The nanobody covers a patch of loops and helices on a bacterial ankyrin repeat domain-containing protein, a surface where aromatic and aliphatic side chains lie among charged ones. Every complex described here is a model, and every binding outcome is a prediction drawn from such models, not a measurement.

Target sequence: MRKVEMDVYRLHDSILNHWNVTANRLLEQGVDRNARYEDETTPVMWAARAQNVEMVRRLIELGADLQAEDSFGLVAFDHAAIAGEFRMGAYTAASVEIMKLLEENGGHRQ

Starting binder sequence: EVQLVESGGGVVQPGGSLRLSCVASRITVDTDIYAWYRQTPGNQRDWLATILSAYFKKYADSVKGRFTVSRDNAKNTVYLQMNSLRPEDTALYYCRDYFNPYWGQGTLVTVSS

In silico complex, binder last:
Amino acid sequence: MRKVEMDVYRLHDSILNHWNVTANRLLEQGVDRNARYEDETTPVMWAARAQNVEMVRRLIELGADLQAEDSFGLVAFDHAAIAGEFRMGAYTAASVEIMKLLEENGGHRQ
Amino acid sequence: EVQLVESGGGVVQPGGSLRLSCVASRITVDTDIYAWYRQTPGNQRDWLATILSAYFKKYADSVKGRFTVSRDNAKNTVYLQMNSLRPEDTALYYCRDYFNPYWGQGTLVTVSS
């Protein structure tokens, strides 16, 4: 696996596991904040899926593309909604906050 | 095993209709997410539609108003209703489960006079 591909994997994996110091270090080292991973997913989609409010906020600050679509046509807002519904059909406080953050910054569902 | 099997393709005249089917061995009502794609030779698969729940469906602009995605939980089947078909809709059509990374063989749709 090439270094670029490994760094993209590490960024998404760090975000998934809430290892936010590691995720921020990777972004500071130049890993693309809009890098496409499995199924054309982006870091902010993975932050939303993982209910990682801190990294959603950080990626918004860094100008992440909140309207990017994965291979299922889903945007980060959709990933936040699915994360809440998928966990027994109830939105968590984190999912609500993430959907609000995304909506306020132009990442609303199309 | 666990596969999605597409069917319902065929030859149809422009302006015609077809309904494609996607049968899955594991459909969980309300939480399963499915999408339809199509592919022409030499090109990547184009996303067409996604069904997320009974109340949320999303469509690519190229098919909005002409294609409808739906599901029948009793039959473990997802459908793509294609109306007002055009020659440019000729393609191999695939469905995919959000939680299952495998592609089926697809079903061929040919729109020709």

At the start, the binder's Ala35, Tyr37, Trp47, Thr50, Arg96 and Tyr98 gather around the target loop that carries Ser71, Phe72 and Gly73. Other binder residues reach the target's Asp78, Ile82, Phe86 and Arg109. Each variant is made from, and compared with, the baseline, meaning the best design so far. All changes are in the binder.

Q: What does T50I, in CDR2, do to the starting design?

A: Computed binding goes down sharply. Thr50 hydrogen-bonds to the backbone of the target's Phe72, whereas the variant cannot be placed reliably on the target. Isoleucine is branched like threonine but is larger and has no hydroxyl, so the missing bond is a likely cause. Thr50 stays.

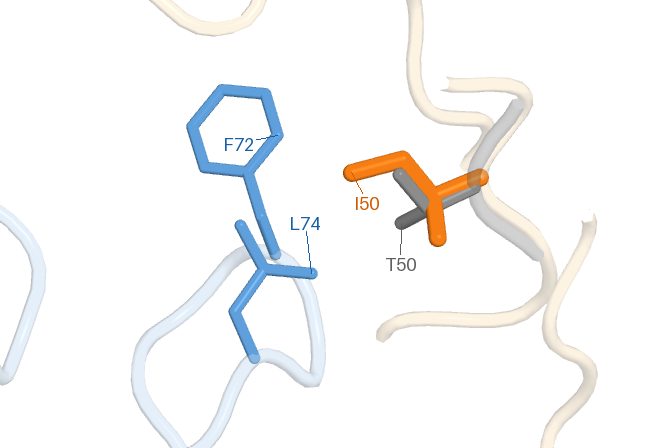
T50I is laid onto the earlier design's pose near target Phe72 and Leu74, with the old side chain gray, the new one orange and the target's residues blue. Here and below, any dashes link polar atoms that lie close in one sampled model; only those that persist from model to model count as bonds in the text.

Q: How does A35T, in CDR1, fare?

A: It gives a far poorer predicted binder and is dropped. The methyl group of Ala35 rests against the target's Phe72, and with threonine the model finds no dependable arrangement. There may be too little room beside that ring for a branched, partly polar side chain.

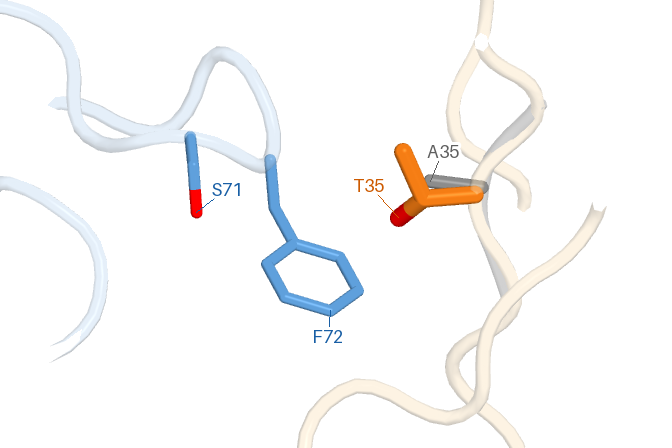
A35T is overlaid on the earlier pose, beside target Ser71 and Phe72.

Q: And A35V, at the same position?

A: The modelled interaction again gets much weaker, so alanine remains. Its contact with target Phe72 gives way to an uncertain complex. Valine has roughly threonine's shape without the polarity, which suggests that size is the problem they share.

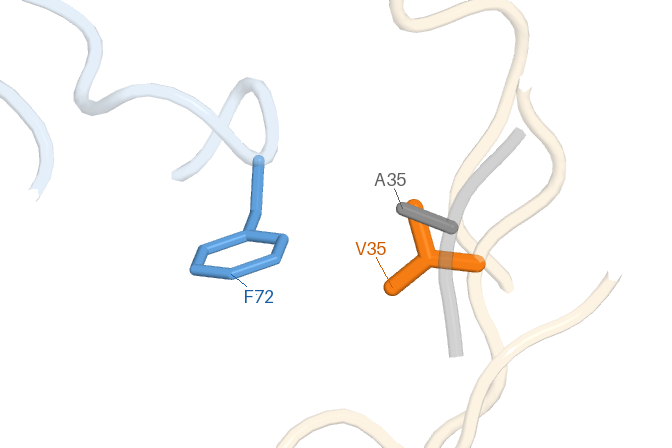
A35V is shown next to target Phe72.

Q: What happens when F56D in CDR2 is combined with R96K in CDR3?

A: Computed binding falls steeply, and neither change is kept. In the baseline, Phe56 lies against the target's Arg109, while Arg96 forms a salt bridge with target Asp39 and touches target Phe72. The variant has no trustworthy placement. Aspartate removes an aromatic surface, and lysine keeps the charge but lacks arginine's flat guanidinium group. Either change, or both, could be responsible.

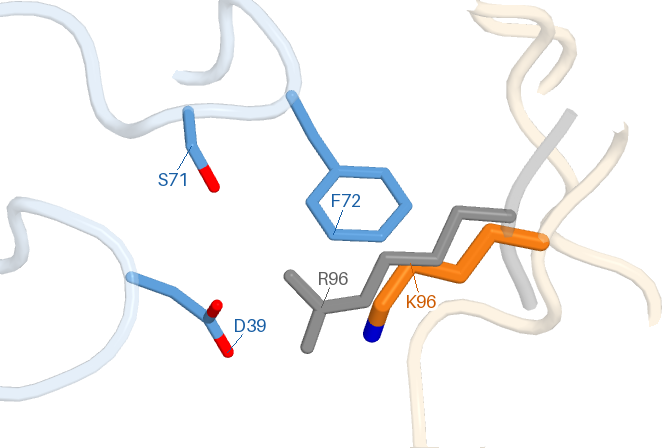
R96K is shown with target Asp39, Ser71 and Phe72.

Q: What is the effect of K58L, in CDR2?

A: The variant is a poorer predicted binder and is set aside. Lys58 touches the target's Gly73, hydrogen-bonds to its backbone and forms a salt bridge with target Asp78. Where the leucine would sit is unclear, but its side chain can make neither polar interaction, which probably explains the decline.

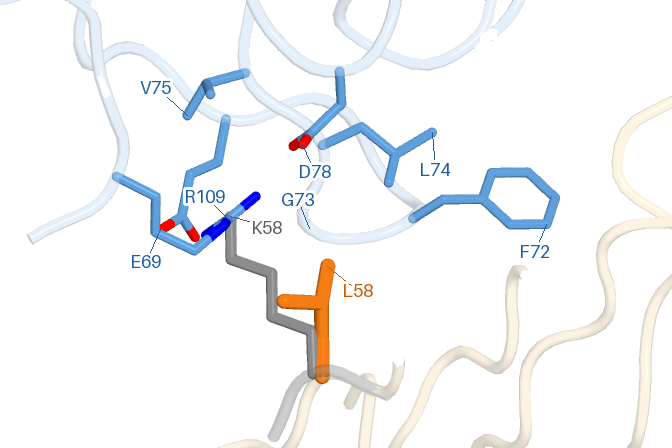
K58L appears among target residues including Gly73, Asp78 and Arg109.

Q: What comes of F56Y, in CDR2?

A: The modelled interaction gets stronger, and this variant becomes the baseline. Where Phe56 leans on the target's Arg109, Tyr56 hydrogen-bonds to target Asp78 and sits against both that residue and target Ala81. Tyrosine seems to suit this spot because it keeps the ring for packing and adds a donor for the nearby carboxylate.

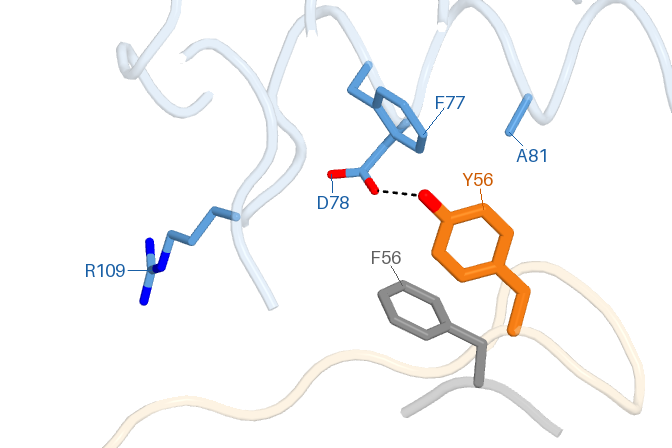
F56Y is shown with target Phe77, Asp78, Ala81 and Arg109.

Q: With Tyr56 in place, how does A35Y in CDR1 do?

A: It makes a much poorer predicted binder, and Ala35 is retained. Alanine fits against the target's Phe72, but the tyrosine variant settles into no convincing position. Two aromatic rings can stack when there is space, and the results for threonine, valine and tyrosine together suggest there is little here.

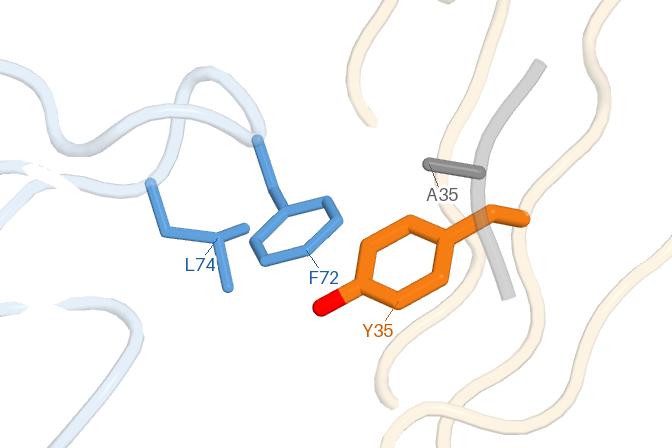
A35Y is drawn beside target Phe72 and Leu74.

Q: What does K58L do on this baseline?

A: Computed binding goes down, as it does in the starting design, so lysine stays. Lys58 bonds to the backbone of target Gly73 and lies against target Asp78, pairing with its charge. Leu58 instead touches the target's Arg109. That packing apparently does not repay the loss of the hydrogen bond and salt bridge.

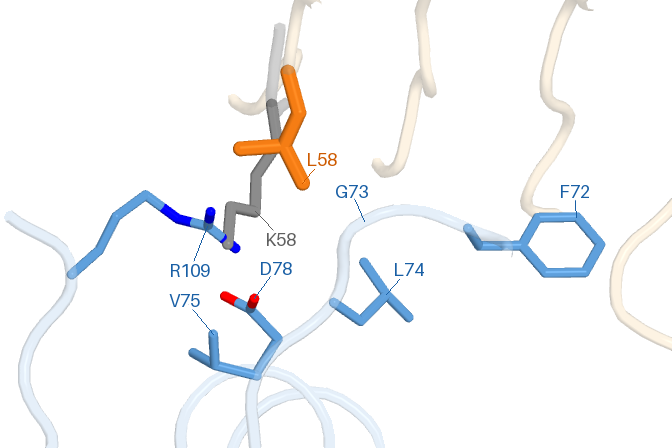
K58L is seen with target Gly73, Val75, Asp78 and Arg109.

Q: What about T31R, in CDR1?

A: Computed binding is essentially unchanged, and the baseline keeps Thr31. Threonine only grazes the target's Phe86, while arginine lies more fully against it. A long side chain can spread along an aromatic ring, but here the added contact brings no clear predicted benefit.

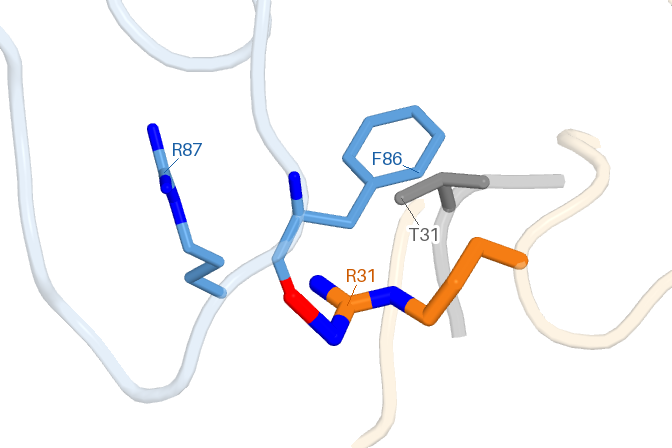
T31R is shown near target Phe86 and Arg87.

Q: How does the design respond to Y98V, in CDR3?

A: The modelled interaction becomes far weaker, and the change is discarded. Tyr98 hydrogen-bonds to the target's Arg49 and His79 and packs against both, as well as against target Phe72. With valine, the binder's placement is uncertain. A short, branched side chain probably cannot span the space that the ring fills.

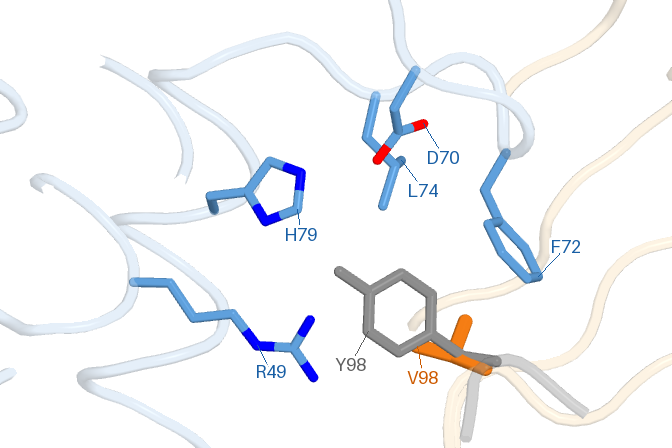
Y98V is shown among target Arg49, Phe72, Leu74 and His79.

Q: What follows from T50N, in CDR2?

A: Computed binding drops a long way, so Thr50 is kept. In this baseline, threonine bonds to the backbone of target Phe72 and also touches target Leu74, while the variant yields no reliable complex. Asparagine can form hydrogen bonds too, so polarity alone seems insufficient. Threonine's compact shape and the reach of its hydroxyl may both matter.

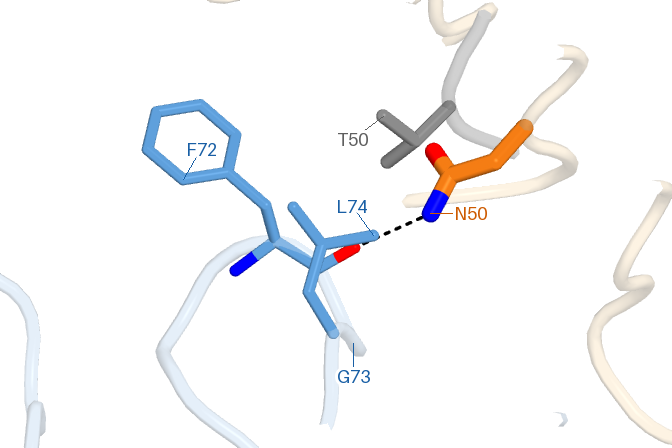
T50N is drawn with target Phe72, Gly73 and Leu74.

Q: How does K58Y, in CDR2, compare with the baseline?

A: It is a far poorer predicted binder and is not carried forward. Lysine's links to target Gly73 and Asp78 are replaced by no well-defined contacts. Like leucine, tyrosine removes the positive charge, and its rigid bulk may account for the larger loss.

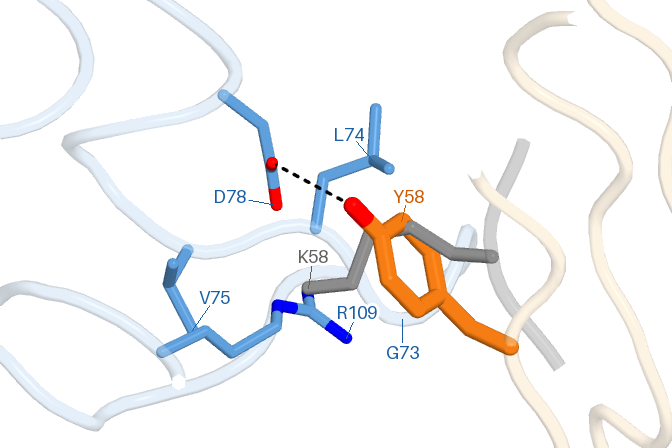
K58Y appears beside target Gly73, Asp78 and Arg109.

Q: What does T50I do now that the binder carries Tyr56?

A: Once more the modelled interaction gets much weaker, and the baseline stands. Thr50 has its backbone bond to target Phe72 and its contact with target Leu74, whereas the isoleucine variant cannot be positioned with confidence. Extra hydrocarbon might be expected to suit a neighbouring leucine, but it appears to be no substitute for the small hydroxyl-bearing side chain.

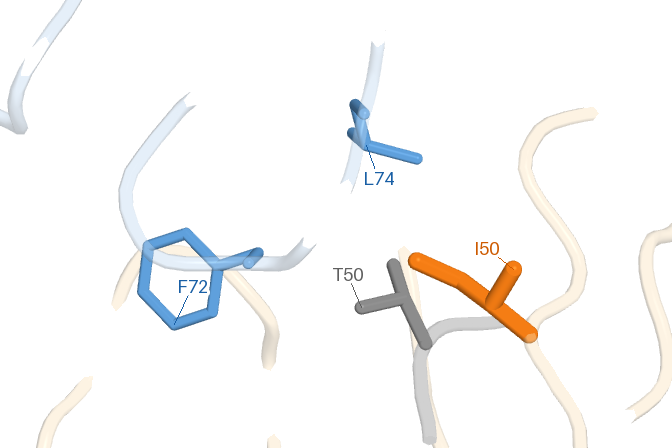
T50I is shown next to target Phe72 and Leu74.

Q: What happens with L52N and Y56H together, both in CDR2?

A: Computed binding goes down heavily, and both changes are dropped. Leu52 sits against the target's Leu74 and Ile82, and Tyr56 engages target Asp78 and Ala81. The variant's geometry is unresolved. Asparagine would bring an amide to a hydrophobic patch, and histidine may be too short to reproduce tyrosine's hydrogen bond, but their effects cannot be separated.

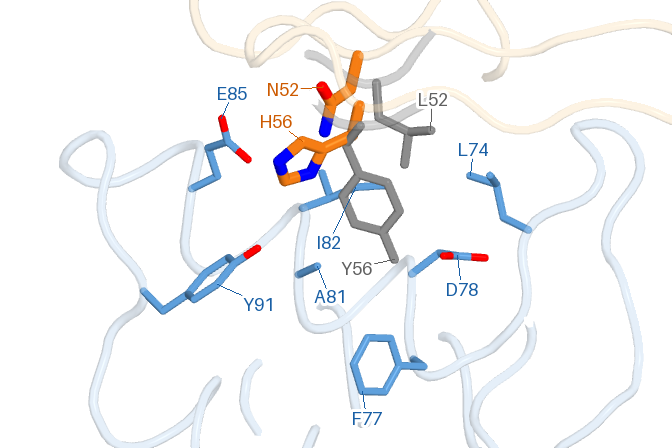
L52N and Y56H are laid onto the earlier pose, near target Leu74, Asp78, Ala81 and Ile82.

Q: What results from pairing Y55D in CDR2 with F99D in CDR3?

A: The variant is a better predicted binder, and both changes enter the baseline. Tyr55 has no consistent contact with the target, and Asp55 just brushes target Arg109. Phe99 rests on target Phe86, while Asp99 finds no lasting partner in this model. These contacts do not explain the gain. Added negative charge may complement the target's Arg87 and Arg109, but neither change can be credited alone.

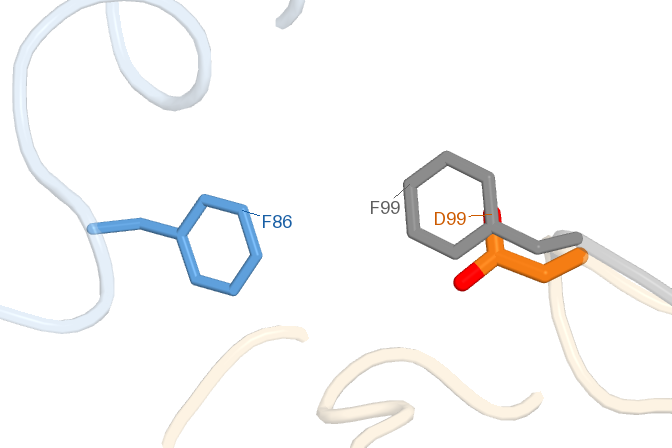
F99D is shown with target Phe86.

Q: With both aspartates present, what does Y98F in CDR3 do?

A: Computed binding goes up, making this variant the baseline. Tyr98 hydrogen-bonds to the target's Arg49 and packs against target Arg49, Phe72 and Leu74. Phe98 gives up the bond, keeps that packing and adds target His79 and Ile82. Elsewhere, the binder's Lys58 gains a contact with target Gln110. Without its hydroxyl, the ring may settle more snugly among the hydrophobic residues. Taken with Y98V, this suggests that the ring matters more than the hydrogen bond.

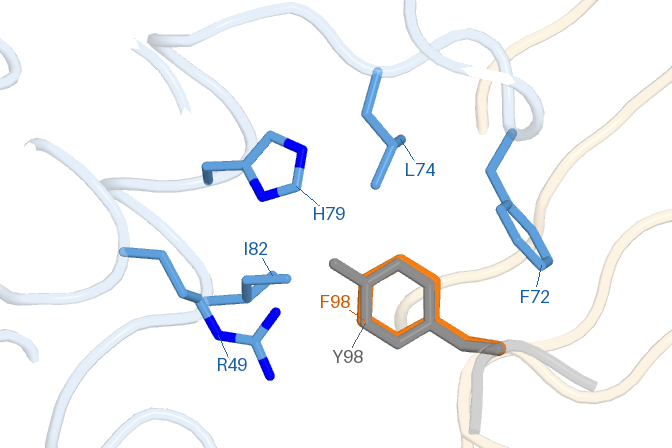
Y98F is surrounded by target Arg49, Phe72, Leu74, His79 and Ile82.

Q: How does T31R, in CDR1, behave on this baseline?

A: The modelled interaction stays about as strong, and the change is not adopted. Thr31 already touches the target's Phe86. Arg31 keeps that contact and adds a hydrogen bond to the same residue's backbone. The cost of holding a flexible, well-hydrated side chain in place may cancel what the bond offers.

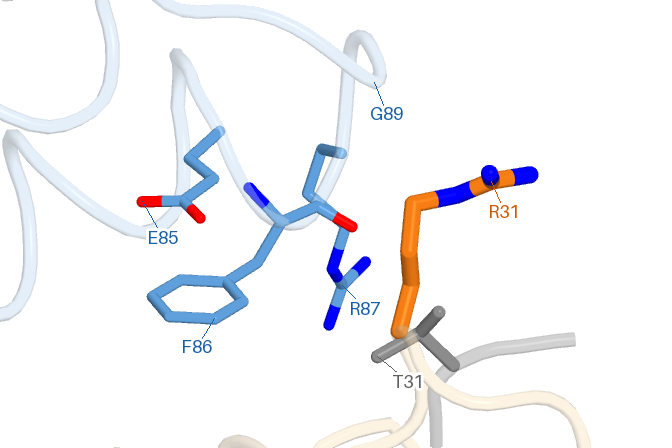
T31R is drawn near target Glu85, Phe86, Arg87 and Gly89.

Q: What is the outcome of D32E in CDR1 together with F98Y in CDR3?

A: This is a poorer predicted binder, so Asp32 and Phe98 remain. Neither acid at position 32 contacts the target consistently. Tyr98 regains the hydrogen bond to target Arg49, but its packing shrinks to target Phe72. A salt bridge that the binder's Asp99 makes with target Arg87 in the baseline is also lost. The result agrees with the earlier advantage of phenylalanine, although D32E may contribute.

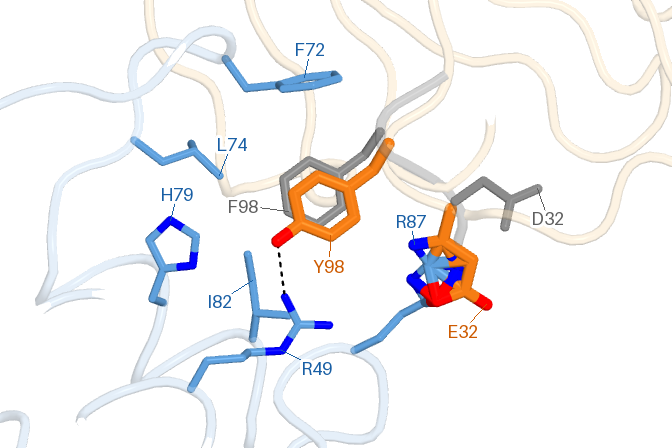
F98Y and D32E are shown with target residues including Arg49, Phe72, Ile82 and Arg87.

Q: What does L52F, in CDR2, bring?

A: Computed binding falls markedly, and leucine is kept. Leu52 nestles against the target's Leu74, Ile82 and Phe86, while the variant has no clear binding arrangement. Phenylalanine is hydrophobic too, so the likely difficulty is fitting a larger, flat ring into a space that suits leucine.

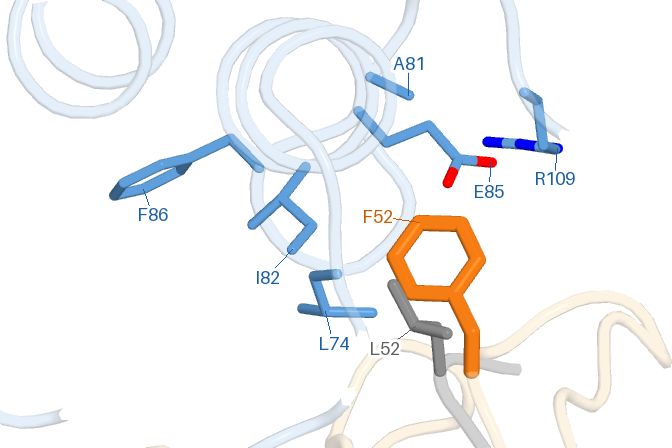
L52F is seen among target Leu74, Ala81, Ile82 and Phe86.

The best design overall carries Y55D, F56Y, Y98F and F99D. It is a far better predicted binder than the starting design, and its interface is modelled with confidence.

Final binder sequence: EVQLVESGGGVVQPGGSLRLSCVASRITVDTDIYAWYRQTPGNQRDWLATILSADYKKYADSVKGRFTVSRDNAKNTVYLQMNSLRPEDTALYYCRDFDNPYWGQGTLVTVSS

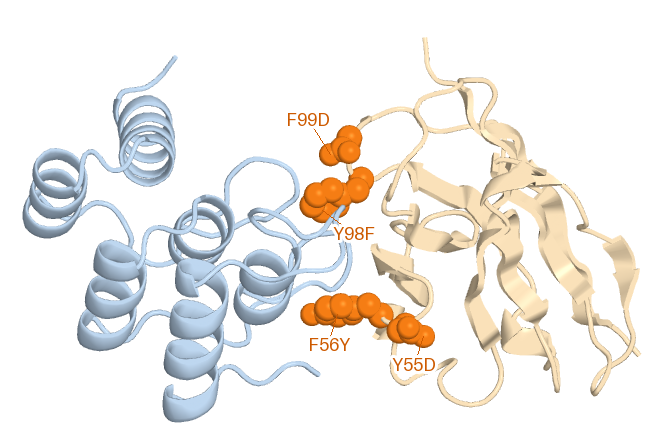
The whole final complex is shown with the target pale blue, the binder pale orange and the side chains that differ from the start as orange spheres.

The predictions favor a binder that fits closely around the target's Phe72 loop. That means a small alanine at binder position 35 and a threonine at 50 to bond with the loop's backbone. The framework residues Tyr37 and Trp47, never varied here, also bond to that backbone, and Arg96, changed only as part of a pair, links target Phe72 and Asp39. Binder position 98 does best with an aromatic ring, with phenylalanine ahead of tyrosine.

Toward the target's helical surface, the models favor leucine at binder position 52 against target Leu74, Ile82 and Phe86. Target Asp78 is best met by a tyrosine hydroxyl from position 56 and a positive lysine from position 58. Aspartates at binder positions 55 and 99 are favored as a pair, with Asp99 reaching target Arg87 in the final model, while position 31 accepts threonine or arginine about equally.

The changes to avoid, by these predictions, are added bulk at binder positions 35 and 52, isoleucine or asparagine at 50, leucine or tyrosine in place of the charge at 58, and loss of the ring at 98.